Interviewer: A phenylalanine juts from a helix of our target, an archaeal CBS domain-containing protein, toward a 75-residue minibinder.

The target sequence is MRLAGVVKVLPTLDLNSTIEDVAKIFTSRGGDAVVVLENQMPVGMLSAFEVLEKIVEGANLDLAVKDLMNHNILIIDGDTNQKDAAEILLDHKHWMAVVTEKGGYKGVVTAGFLVKALI

The starting binder is MAASRDERRAASQSYLRSLLAEFLEYRRTGRFRNESLTREDAREIFREIRALRDSGRLTARAARRVYARFAARRR

How do they meet?

Designer: The binder's second helix and the following loop gather around that ring, target Phe49, while its first helix lies across neighbouring hydrophobic residues. All structures and outcomes here come from computation, not measurement. Each mutant is compared with the parent sequence, the best design so far.

Interviewer: What does p.Leu20Gln do in the binder's first helix?

Designer: Computed binding goes down. Leu20 nestles among target Ala23, Phe26, Thr27 and Leu52, and the mutant has no reliable placement. A polar amide probably suits this largely nonpolar patch poorly.

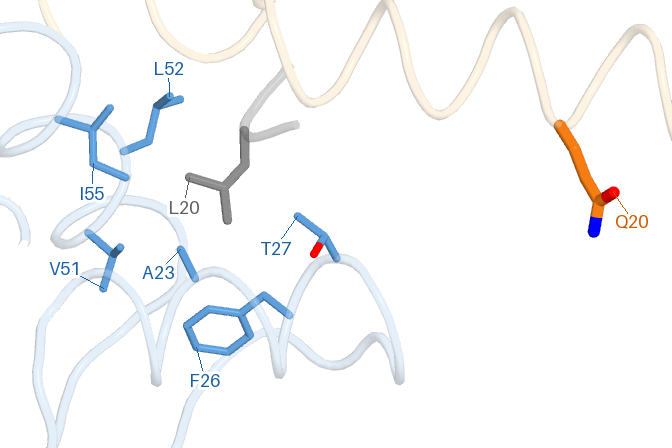
p.Leu20Gln overlaid on the parent's pose near target Ala23, Phe26, Thr27 and Leu52, with the old side chain gray, the new orange and target residues blue. Dashes in these pictures mark polar contacts in a single prediction; only those that persist from model to model count as bonds in the text.

Interviewer: And p.Leu16Tyr/p.Phe23Tyr, on the same helix?

Designer: It ranks worse. In the parent, Leu16 only grazes target Ala48, Phe49 and Leu52, while Phe23 rests against Leu52 and Val56. The mutant's pose is uncertain. Extra bulk or a buried hydroxyl could be responsible, but neither substitution can be singled out.

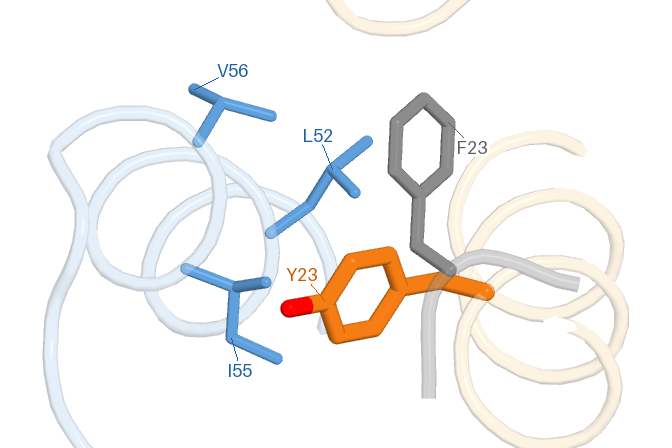
p.Phe23Tyr beside target Leu52, Ile55 and Val56.

Interviewer: How about p.Leu19Tyr/p.Phe23Asp?

Designer: That scores below the parent. Both original side chains touch target Leu52, and no dependable arrangement emerges without them. Burying aspartate's charge there would plausibly be costly, though the tyrosine may contribute.

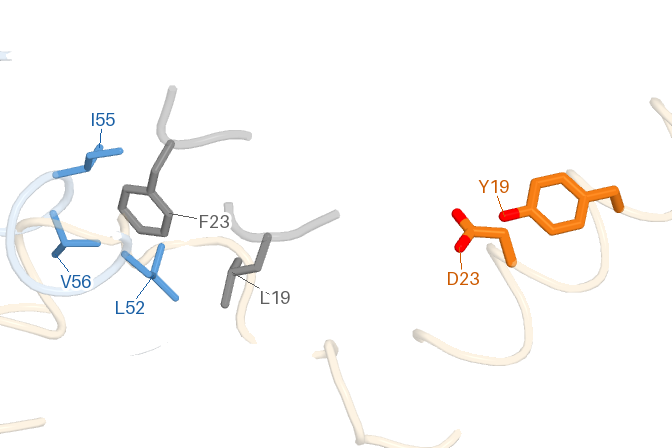
p.Leu19Tyr/p.Phe23Asp overlaid on the parent's pose near target Leu52, Ile55 and Val56.

Interviewer: In the second helix, what about p.Phe46Leu?

Designer: Computed binding is about level. Leucine reaches the same target residues as phenylalanine, namely Phe49, Leu52, Glu53 and Val56, so an aromatic ring seems dispensable here. The parent stays.

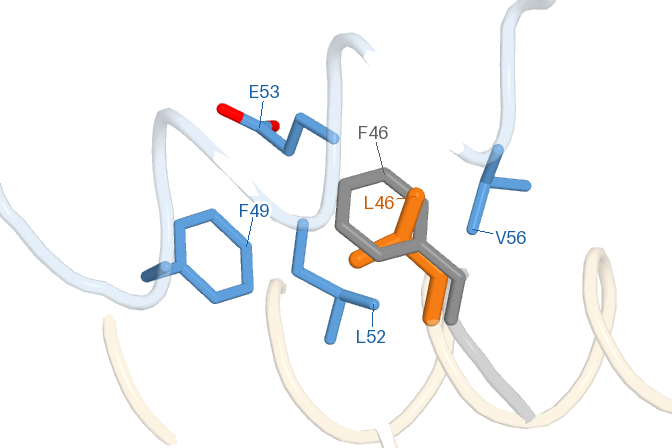
p.Phe46Leu with target Phe49, Leu52, Glu53 and Val56.

Interviewer: What happens with p.Phe23Thr alone?

Designer: The mutant ranks worse and cannot be placed with confidence. Threonine is shorter and more polar, so it probably cannot replace the ring's cover over target Leu52 and Val56. This time the loss traces to binder position 23 itself.

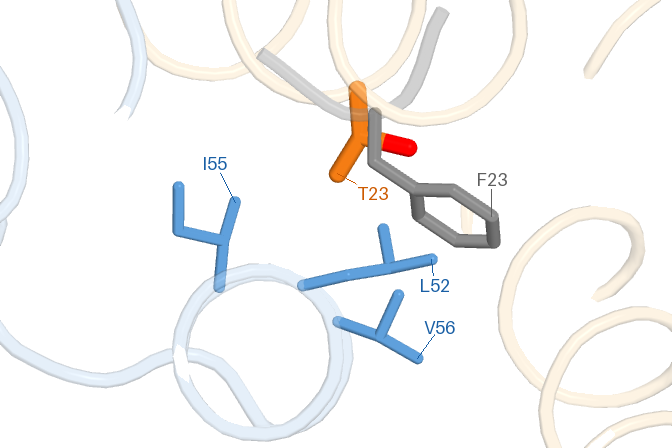
p.Phe23Thr near target Leu52, Ile55 and Val56.

Interviewer: And p.Ile49Met, in the second helix?

Designer: Computed binding goes up, making this the parent sequence. The binder's Ile49 touches target Phe49, whereas methionine reaches Val56. Binder Leu16, Ala21 and Arg53 gain contacts with target Leu52, Thr27 and Glu57 respectively, while binder Phe46 loses Phe49, Leu52 and Glu53. The flexible, unbranched side chain may let the whole interface settle differently.

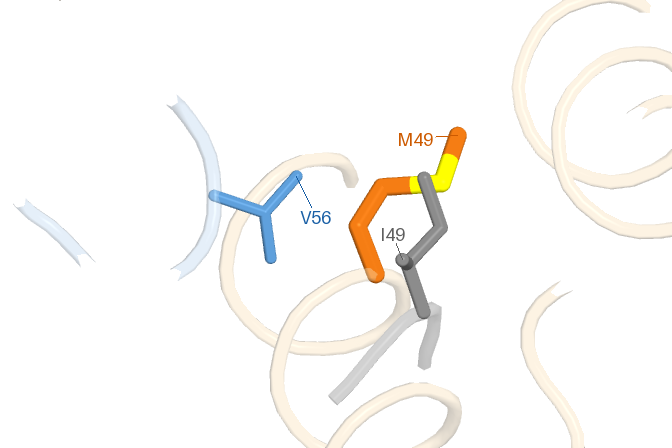
p.Ile49Met beside target Val56, with the old binder overlaid on the new pose.

Interviewer: What about p.Glu7Gln, near the binder's N-terminus?

Designer: It scores below the parent. Neither side chain keeps a lasting hold on the target. Binder Leu16 loses target Leu52, but the contacts don't explain why removing this distant charge matters.

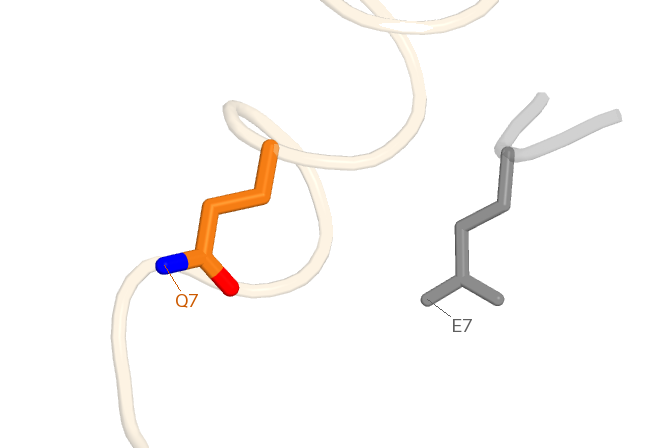
p.Glu7Gln, with the old binder overlaid on the new pose and no target residue close enough to draw.

Interviewer: How does p.Thr59Asp fare, in the loop after the second helix?

Designer: It ranks far worse. Thr59 merely brushes target Phe49, yet the mutant has no trustworthy pose. A charge beside that ring may be unwelcome, or the loop may need threonine to hold its shape.

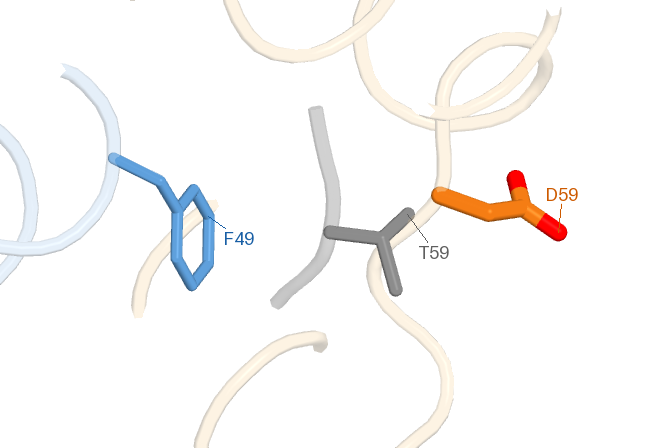
p.Thr59Asp overlaid on the parent's pose near target Phe49.

Interviewer: And p.Arg39Leu/p.Phe46Tyr, both in the second helix?

Designer: This scores above the parent, and both substitutions carry forward. Binder position 39 stays off the interface. Phe46 had shifted to target Ile55 and Val56, while Tyr46 spans Phe49, Leu52, Glu53 and Val56. Binder Met49 moves from Val56 to Phe49, and Leu19 takes up target Leu52 as Leu16 releases it. Tyrosine's ring and hydroxyl plausibly suit this partly charged surface, but the credit belongs to the pair.

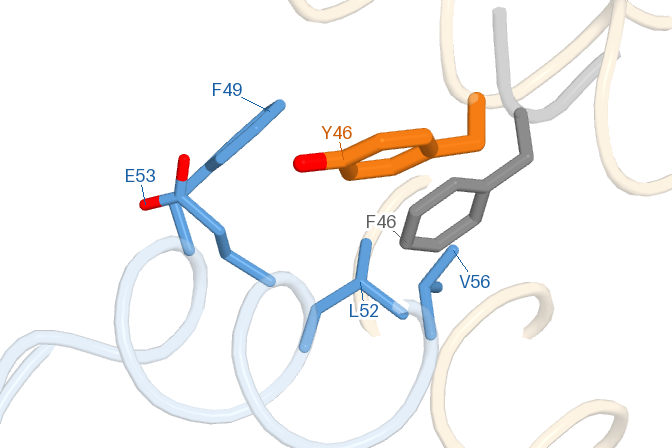
p.Phe46Tyr with target Phe49, Leu52, Glu53 and Val56, the old binder overlaid on the new pose.

Interviewer: Back in the first helix, what does p.Leu24His do?

Designer: It ranks about the same, so leucine stays. Leu24 touches target Ala23 and Leu61. Histidine keeps Ala23, gives up Leu61 and hydrogen-bonds to Glu20, perhaps an even trade of nonpolar for polar contact.

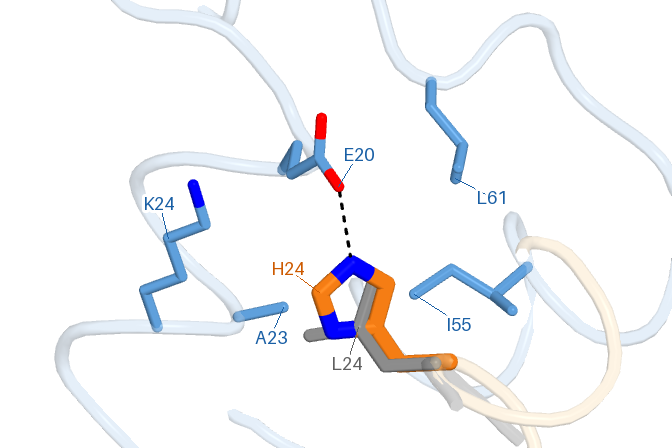
p.Leu24His near target Glu20, Ala23 and Leu61.

Interviewer: And p.Arg17Phe?

Designer: Computed binding drops. Arg17 lies against target Thr27, while phenylalanine meets Phe26, Gly30, Gly31 and Ala48. Broader contact doesn't help, possibly because the glycine loop's backbone prefers a partner that can donate hydrogen bonds.

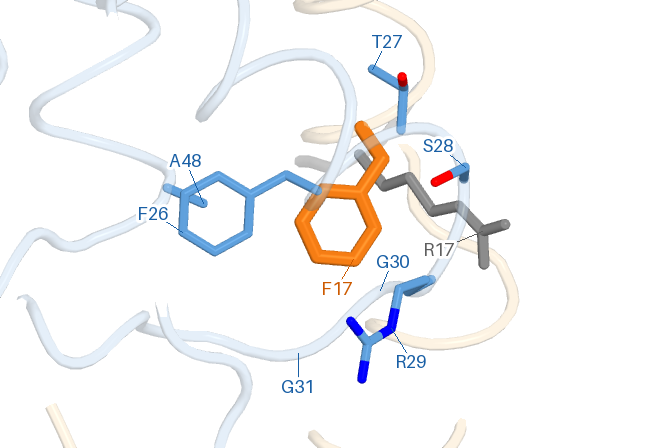
p.Arg17Phe among target Phe26, Thr27, Gly30, Gly31 and Ala48.

Interviewer: What about p.Arg27Trp, toward that helix's end?

Designer: It scores far below the parent. Arg27 hydrogen-bonds to the backbone of target Ile55 and Ala59 and lies along Gly58 and Leu61. Tryptophan keeps Ile55 and Gly58 but loses Ala59 and Leu61. Binder Met49 also leaves target Phe49, and a new bond from binder Arg43 to the target's Val56 backbone doesn't compensate. Arginine's reach and multiple donors probably suit the carbonyls where the target helix ends.

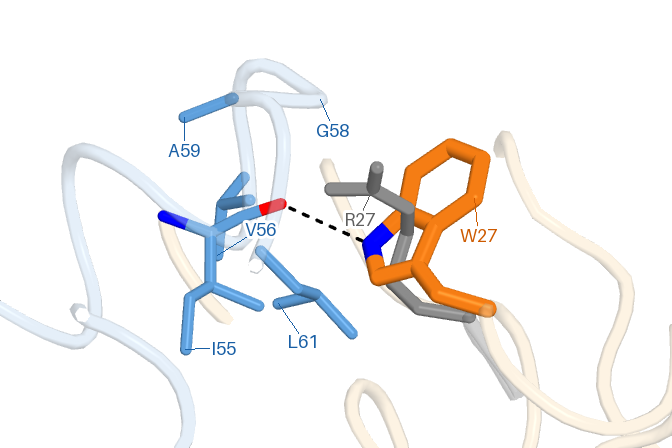
p.Arg27Trp with target Ile55, Gly58, Ala59 and Leu61.

Interviewer: How does p.Leu16Val compare?

Designer: It ranks better and becomes the parent sequence. Valine touches target Ala48 and Phe49, just as leucine does. Next door, binder Arg17 leaves target Thr27 for Phe26 and Gly31, hydrogen-bonding to the Gly31 backbone, while binder Phe23 loses Leu52. The smaller side chain may let the helix sit closer to the glycine loop.

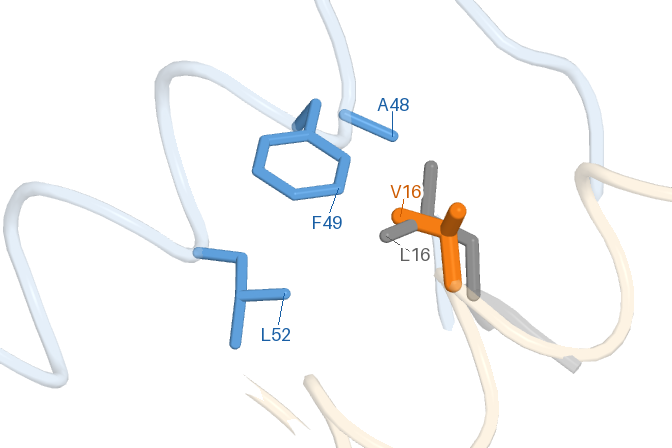
p.Leu16Val beside target Ala48, Phe49 and Leu52.

Interviewer: And p.Gln13Met/p.Glu35Pro?

Designer: Computed binding hardly moves, and neither is kept. Gln13, in the first helix, touches target Asp32, and methionine adds Ala48. Position 35, in a binder loop, makes no persistent contact either way. Both may be neutral, or their effects may cancel.

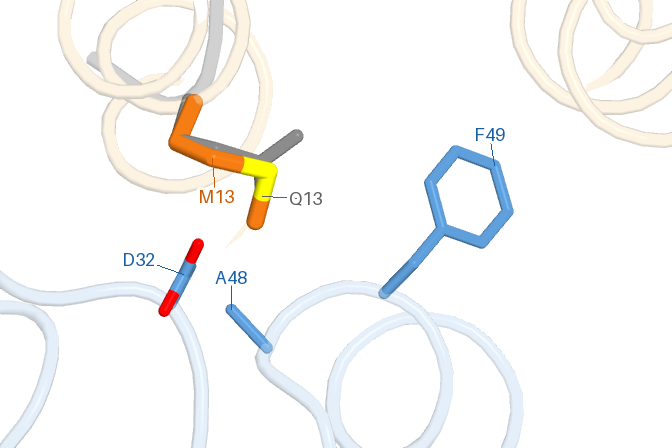
p.Gln13Met near target Asp32, Ala48 and Phe49.

Interviewer: What about p.Gln13Glu/p.Phe23Val?

Designer: That mutant ranks worse. Glutamate brings a negative charge close to target Asp32. Valine keeps target Val56 and adds Ile55, but is much smaller than phenylalanine. Binder Tyr46 gains a hydrogen bond to target Glu53, while binder Arg53 loses its salt bridge there. Repulsion, lost bulk or both could be responsible.

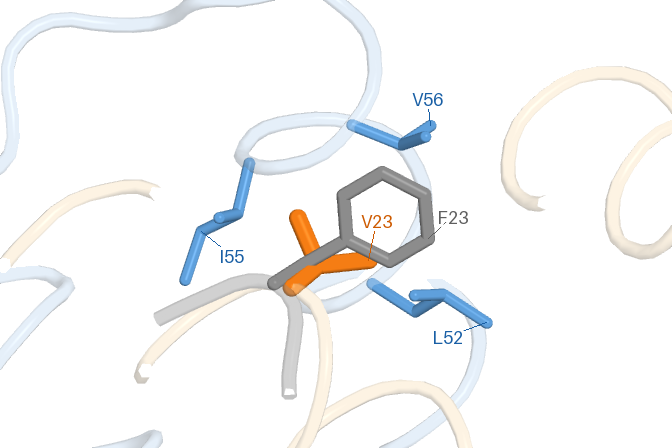
p.Phe23Val beside target Leu52, Ile55 and Val56.

Interviewer: And p.Leu24Phe?

Designer: It scores about level with the parent, which stays. The ring keeps target Ala23 and exchanges Leu61 for Glu20, Lys24 and Ile55. Binder Arg28 loses both its salt bridge to Glu20 and its unfavourable proximity to Lys24. As with histidine, gains and losses seem to balance.

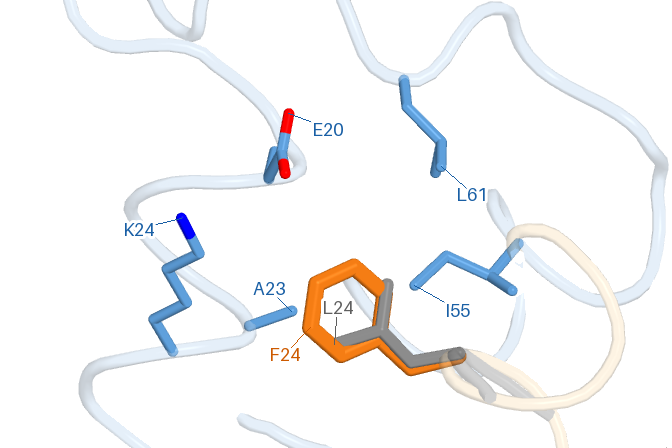
p.Leu24Phe among target Glu20, Ala23, Lys24, Ile55 and Leu61.

Interviewer: Which design comes out best overall?

Designer: The one carrying p.Leu16Val/p.Arg39Leu/p.Phe46Tyr/p.Ile49Met. It ranks far better than the start and has a confidently predicted interface, though real binding is unknown.

Its sequence is MAASRDERRAASQSYVRSLLAEFLEYRRTGRFRNESLTLEDAREIYREMRALRDSGRLTARAARRVYARFAARRR

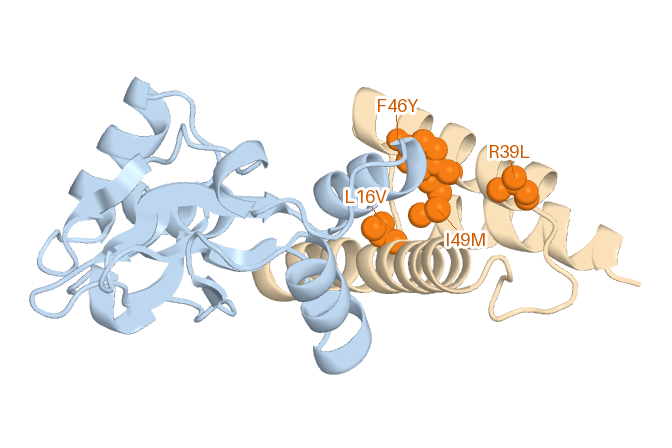
The final complex, with the target pale blue, the binder pale orange and side chains that differ from the start as orange spheres.

Interviewer: So what does this target want from a binder?

Designer: The predictions favor nonpolar cover with well-placed arginines at its edges. On the binder's first helix, that means Leu20 in the patch around target Phe26, Leu19 against Leu52, a large hydrophobe like Phe23 over Val56, and compact Val16 beside Ala48. Arg17 and Arg27 supply hydrogen bonds to the target backbone.

Around target Phe49, they favor flexible Met49 alongside binder Arg50, Arg53 and Leu58, with Arg53 also pairing with target Glu53. Binder position 46 accepts phenylalanine or leucine, and tyrosine is favored in combination with Leu39. Position 24 tolerates leucine, histidine or phenylalanine.

They disfavor glutamine at binder position 20, small or polar residues at 23, aromatic replacements for Arg17 or Arg27, aspartate at 59 and, less certainly, glutamate at 13. Even Glu7, away from the interface, appears worth keeping.